# Side-chain changes in a minibinder against SufU

The starting design is a 94-residue helical minibinder that lies with its first and third helices against the zinc-dependent sulfurtransferase SufU from Bacillota. All structures and binding effects described here are computed predictions, not experimental measurements.

Target sequence: MELDKLYTDLILQYNKDMTNKREISCPALSEQGHNASCGDDITLQIKLKKGVIEDMAYTGIGCAISQASTAMMIELLAGRTVEDALRLVHLFRDMILGKVTDEKQLEELEAAVALKNISKLPVRVKCAVLGWHTLEVALEKELEKQKAKA

Starting binder sequence: SAEELFEGAEEAERDFLEMLRMARDFLREIRREDPEIGEEVREYLRELLREYFEFLRAFEEAEEDPTEENFEEVQAAIIDFNNTFFRLWLRKMQ

Predicted structure:
């Protein structure tokens, strides 16, 4: 199928894209994400400015699924507000878990929609969500920290 | 922690057995429809089996001698199996 080939090509392209696999100087947030059963161990770094994700990158090791997914995440979410990024993290998780399947609802995920068929491979769902979950943890910690200052 | 790494490796072992079952099911399905693709899938299955046994050896060694180096070998073996299986899965989705 032409669409399946497009998704496969996108996944392979993002798996090879090292643009976002780098360190950020003086990041506002740094969060480790790991999953021993997948062999994944990453550190996500985020630079925030006035509630916007100014820059985001990761280092570490992982399987092909987790690295492609994390690259797609960074491309989608860099430049967005923290709140919009969290909304899209939840949409991505729902897609991967098979809870949302409607193509119109999923269009907001851009290239990351190429991973939607991971819902048919439940043993590897956790590889696909690792980077997105790591970001969620980091951003929720930051939101709680800002509530305490208010 | 060493406990966390052992628990992860045990989970990986269970996952790999399920993934091997999926690869075998795919081979049985596709070899009737397209024998040339069936032979390609059989080669993936042979590689997965080799990687599964290498994972088991690495895991046993880490259980006997839990050094950082031995856990790194378990992690590498897990990644190798996952990557080979993912290539097979992408082939199936085409």
């Amino acid at each position: 199928m032409e669409l399946d080939k497009l998704y496969t090509d996108l996944i392979l392209q993002y798996n090879k894209d090292m643009t976002n696999k780098r360190e950020i100087s003086c990041p506002a947030l740094s969060e480790q994400g790991h999953n021993a059963s997948c062999g994944d161990d990453i550190t996500l770094q985020i630079k925030l400015k006035k509630g916007v994700i100014e820059d985001m990158a990761y280092t570490g090791i992982g399987c092909a699924i987790s690295q492609a997914s994390t690259a797609m995440m960074i491309e989608l979410l860099a430049g967005r507000t923290v709140e919009d990024a969290l909304r899209l993290v939840h949409l991505f998780r729902d897609m991967i878990l098979g809870k949302v399947t409607d193509e119109k609802q999923l269009e907001e995920l851009e290239a990351a929609v190429a991973l939607k068929n991971i819902s048919k491979l439940p043993v590897r769902v956790k590889c696909a969500v690792l980077g997105w979950h790591t970001l969620e943890v980091a951003l929720e910690k930051e939101l709680e920290k800002q509530k305490a200052k208010a | 922690s060493a406990e966390e790494l052992f628990e992860g490796a045990e989970e990986a072992e269970r996952d790999f057995l399920e993934m091997l079952r999926m690869a075998r099911d795919f081979l049985r399905e596709i070899r009737r429809e397209d024998p040339e693709i069936g032979e390609e899938v059989r080669e993936y299955l042979r590689e997965l089996l080799r990687e599964y046994f290498e994972f088991l050896r690495a895991f046993e060694e880490a259980e006997e001698d839990p050094t950082e180096e031995n856990f790194e070998e378990v992690q590498a073996a897990i990644i190798d199996f996952n990557n080979t299986f993912f290539r097979l899965w992408l082939r199936k989705m085409q």

On binder helix 1, E11 and D15 form salt bridges with target K126 and R124, while M19 and M22 meet the loop bearing V123 and L121. Helix 3 runs from target C38 and G39, past A64 and I65, to T8, L12 and I118. Each variant is built on, and compared with, the best design so far, called the incumbent.

## I79→W/F86→L

The helix 3 variant I79→W/F86→L is predicted to bind worse, so the starting design remains the incumbent. Binder I79 originally rests on target G39, I61 and G62, and F86 on I11, A64 and I65. The variant cannot be placed reliably, leaving its contacts unknown. Crowding by tryptophan or lost coverage with leucine could be responsible.

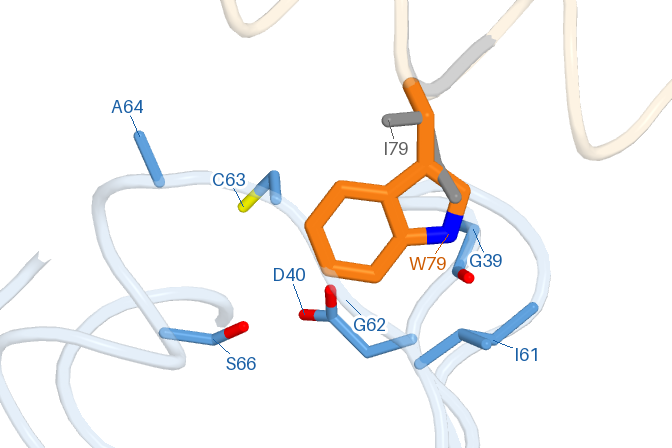
I79→W near target G39, I61 and G62, with the variant overlaid on the earlier pose (old side chain gray, new orange, target blue). Dashes in these pictures mark polar contacts in a single prediction; the text goes by what most predictions agree on, which may be fewer bonds.

## A9→Y/E72→R

A9→Y/E72→R ranks better and becomes the incumbent. On helix 1, tyrosine reaches target A36, where alanine made no stable contact. Position 72, on helix 3, has no lasting target contact with either side chain. The added aromatic surface may help, but the two changes cannot be credited separately.

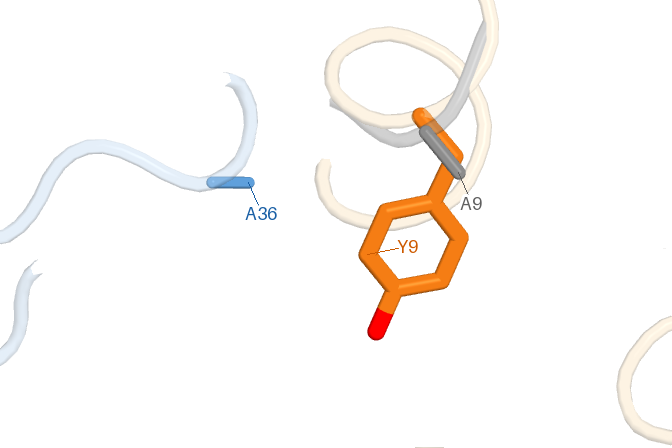
A9→Y beside target A36.

## R87→F

R87→F, on helix 3, is predicted to be helpful and is kept. Arginine has no consistent partner on the target, whereas phenylalanine lies against L12 and A64. Covering these nonpolar side chains plausibly outweighs the accompanying loss of contact between binder Q75 and target I61.

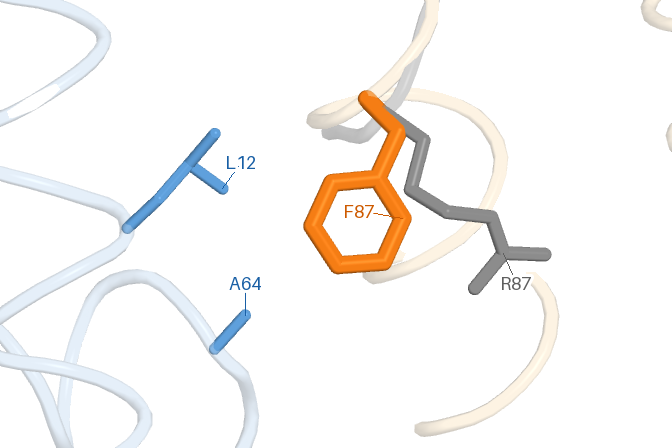
R87→F with target L12 and A64.

## N82→D

With N82→D on helix 3, the ranking is essentially unchanged, and the incumbent stays. Asparagine hydrogen-bonds to target R124 and the C38 backbone. Aspartate forms a salt bridge with R124 but loses the backbone bond, while binder D15 gains contact with V123. The gains and loss may cancel.

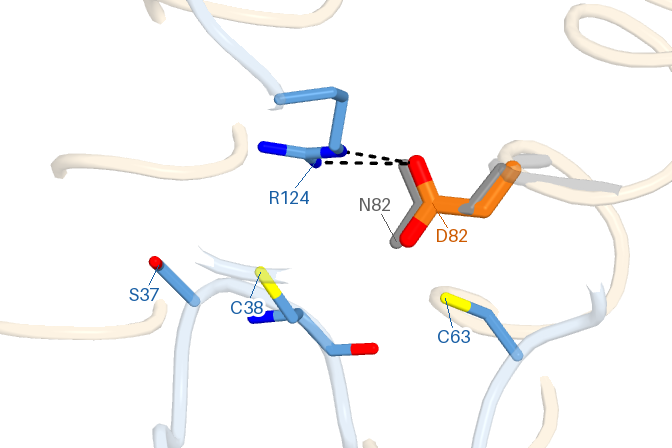
N82→D among target S37, C38, C63 and R124.

## L49→E

The helix 2 change L49→E is superior by the score and is carried forward. Neither leucine nor glutamate holds a contact with the target, so the interface offers no explanation. An effect on the binder's own fold or charge is possible.

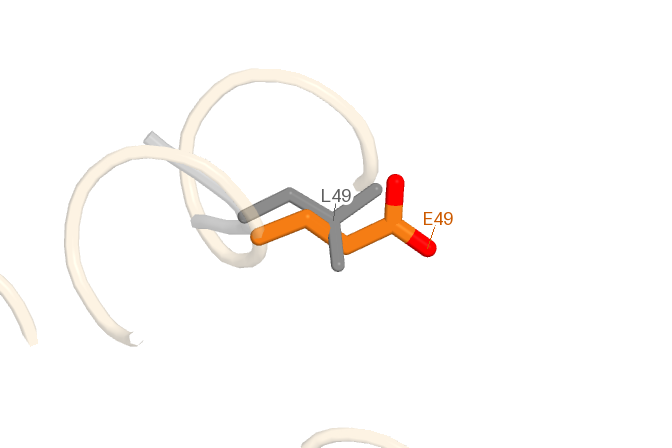
L49→E, with no target residue near enough to draw.

## R72→E/F87→R

Restoring two original helix 3 residues with R72→E/F87→R is predicted to be harmful, and the incumbent stands. Position 72 still has no stable partner, while arginine at 87 gives up the phenylalanine's contact with target L12. That loss is the likelier cause, given the earlier result for R87→F alone.

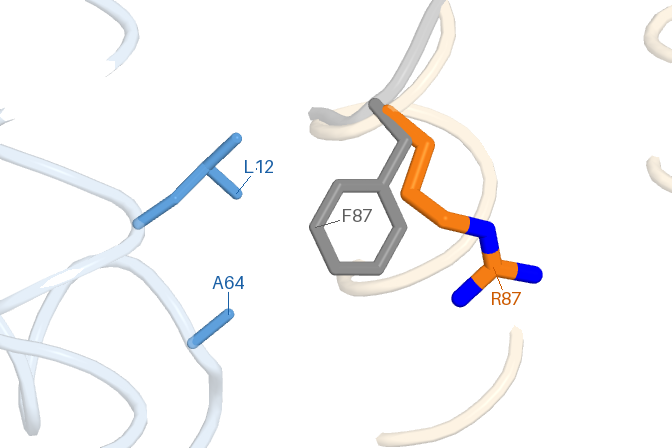
F87→R with target L12 and A64.

## Q75→N

Q75→N, on helix 3, ranks worse and is dropped. Both amides touch target G39, but only glutamine hydrogen-bonds to its backbone. Asparagine is one methylene shorter and probably cannot reach a suitable bonding position.

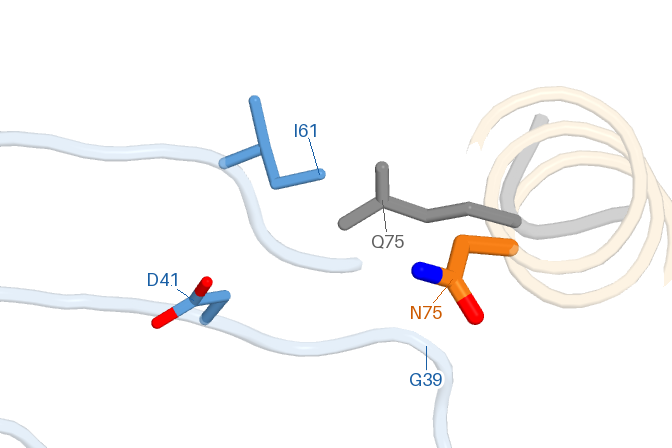
Q75→N near target G39, D41 and I61.

## L90→Q

The L90→Q variant is predicted to bind far worse and is discarded. Late in helix 3, leucine sits against target T8 and L12. Glutamine keeps T8 and hydrogen-bonds to it, but loses L12. A polar bond appears to be a poor exchange for close hydrophobic packing here.

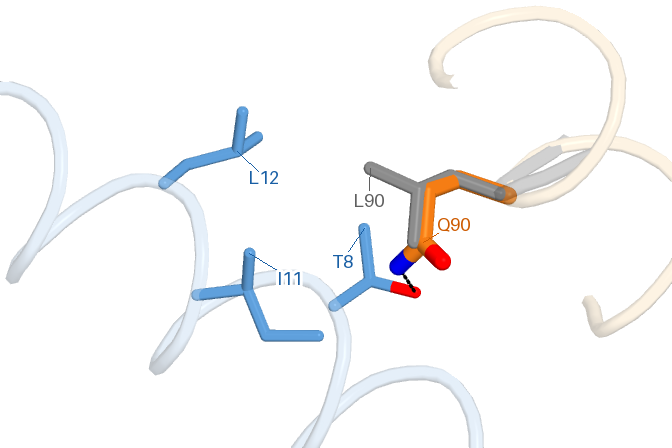
L90→Q facing target T8, I11 and L12.

## L90→W

L90→W also ranks far worse, so leucine stays. Tryptophan retains contact with target T8 and L12 and adds a hydrogen bond to D9, while binder Q94 reaches target K5. These contacts do not explain the decline. Together with the glutamine result, it suggests that the site needs leucine's size and shape as well as its hydrophobicity.

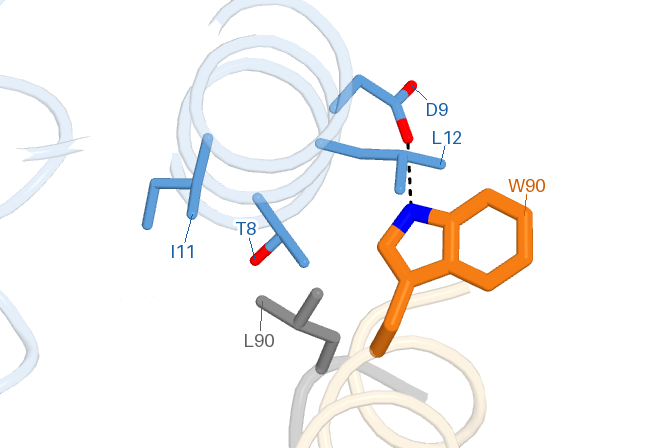
L90→W with target T8, D9, I11 and L12.

## I78→K

On helix 3, I78→K is far inferior by the score and is not kept. Isoleucine rests against target C38. Lysine preserves that contact and adds G39 and a hydrogen bond to the A36 backbone, and binder N82 also packs against C38. Despite these additions, a positive charge may be poorly suited to a target face that carries R124 and K126.

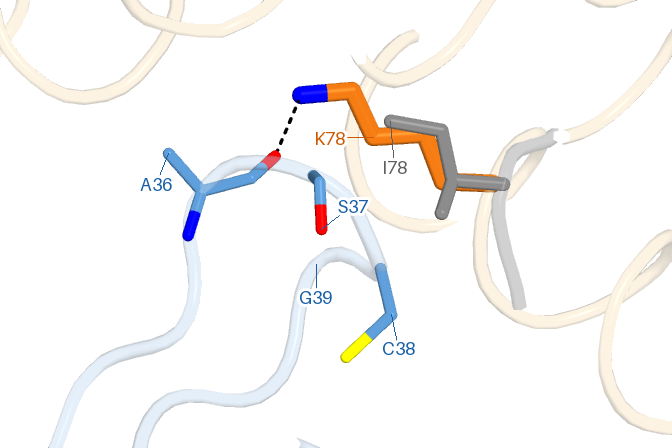
I78→K alongside target A36, S37, C38 and G39.

## F86→W

Enlarging the helix 3 ring with F86→W is predicted to be harmful, and phenylalanine is retained. Tryptophan keeps target I65 but exchanges I11 and A64 for I118 and L121, which binder W89 already covers. The larger ring seems to be displaced from the site that phenylalanine fills.

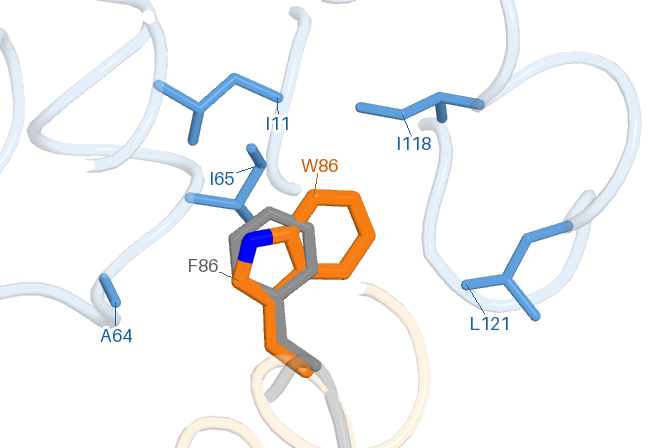
F86→W among target I11, A64, I65, I118 and L121.

## L17→E

L17→E, on helix 1, is predicted to bind better and gives a new incumbent. Neither side chain engages the target consistently. As at position 49, glutamate replaces a leucine outside the interface, and any benefit is presumably indirect.

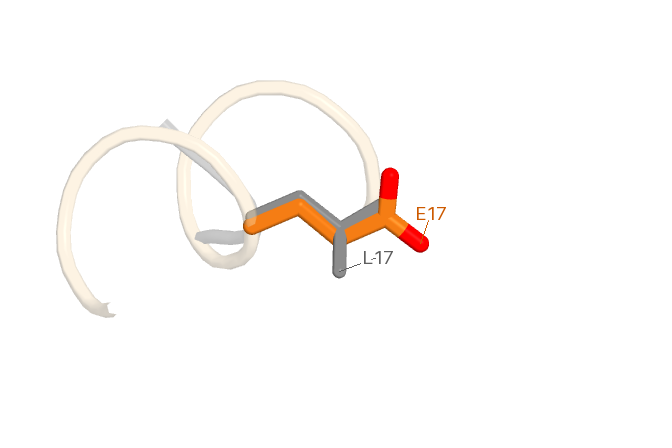
L17→E, with no target residue within drawing range.

## F85→L

The helix 3 change F85→L is inferior by the score and is set aside. Leucine keeps the phenylalanine's contact with target L121 and adds R124. Nearby, binder D15 gains V123 and a salt bridge to K126, N82 gains C63, and E18 loses V123. This rearrangement gives no clear cause, although the broader ring may cover L121 better.

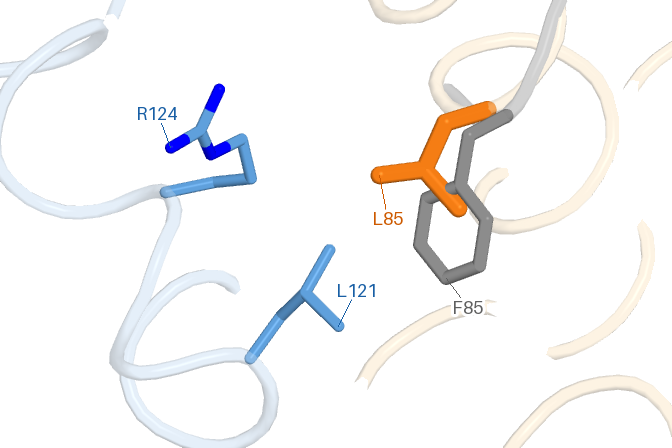
F85→L against target L121 and R124.

## I78→E

I78→E is predicted to be harmless but brings no gain, so the incumbent keeps isoleucine. Glutamate maintains contact with target C38 and hydrogen-bonds to the G39 backbone, while binder Q75 and I79 regain contact with I61. This helix 3 position evidently need not be hydrophobic, and the contrast with lysine suggests that the sign of the charge matters.

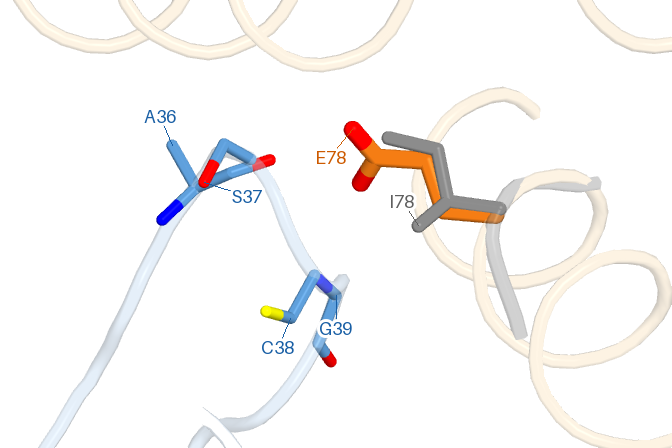
I78→E next to target A36, S37, C38 and G39.

## I78→N/F87→Q

The helix 3 pair I78→N/F87→Q ranks far worse and is not adopted. Asparagine keeps target C38, adds G39 and hydrogen-bonds to the backbone of A36 and S37. Glutamine only grazes L12, which phenylalanine covered. Binder I79 gains I61, and L90 loses I11. Weakened nonpolar packing is a plausible cause, but neither change is isolated.

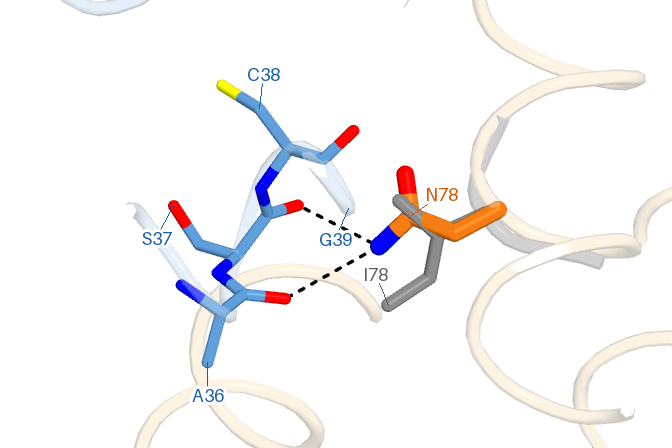
I78→N beside target A36, S37, C38 and G39.

## F16→L/F86→Q

F16→L/F86→Q is predicted to bind far worse, leaving the incumbent in place. On helix 1, leucine loses the marginal contact of F16 with target R124. On helix 3, glutamine gives up I11, keeps I65, touches C63 and hydrogen-bonds to the backbone of A64 and I65. Binder N82 stops packing against R124, while I79 gains I61 and N83 gains C63. Losing the ring at 86 probably matters, though F16→L may contribute.

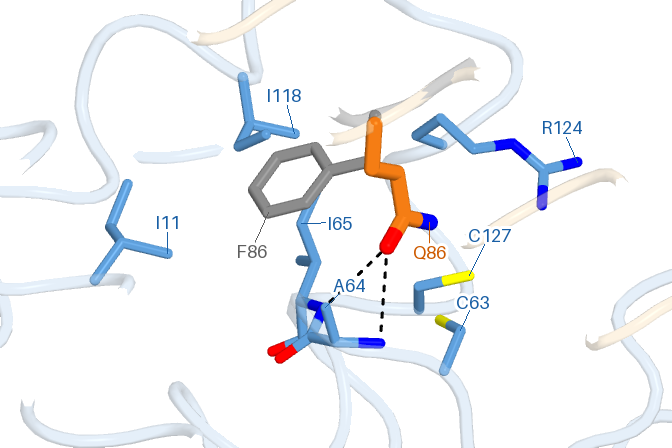
F86→Q surrounded by target I11, C63, A64, I65, I118, R124 and C127.

## Final design and target preferences

The best design carries A9→Y/L17→E/L49→E/E72→R/R87→F. It ranks far better than the start, and its interface is predicted with confidence. Of the changed residues, only F87 holds a steady target contact in the final model, with L12.

Final binder sequence: SAEELFEGYEEAERDFEEMLRMARDFLREIRREDPEIGEEVREYLRELEREYFEFLRAFEEAEEDPTEENFREVQAAIIDFNNTFFFLWLRKMQ

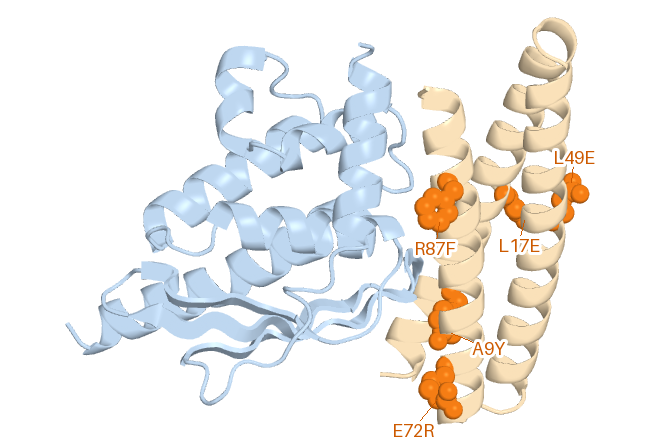
The final complex, with the target in pale blue, the binder in pale orange and side chains that differ from the start as orange spheres.

The predictions favor a closely fitted nonpolar surface on binder helix 3: phenylalanine at 85 against target L121, at 86 against I11 and I65, and at 87 against L12, with leucine at 90 over T8, I11 and L12. Binder W89, M93 and the helix 1 contacts, including the salt bridges to R124 and K126, persist but are not tested directly.

Around target C38 and G39, the predictions favor the reach of glutamine at binder position 75 and accept isoleucine or glutamate at 78. Either asparagine or aspartate at 82 suits target R124. Away from the interface, glutamate is preferred to leucine at 17 and 49.

The models argue against lysine at 78, tryptophan at 86 or 90, and polar replacements within the nonpolar surface. New hydrogen bonds appear in several of the poorest variants, so fit and charge look like better guides to predicted binding than added contacts alone.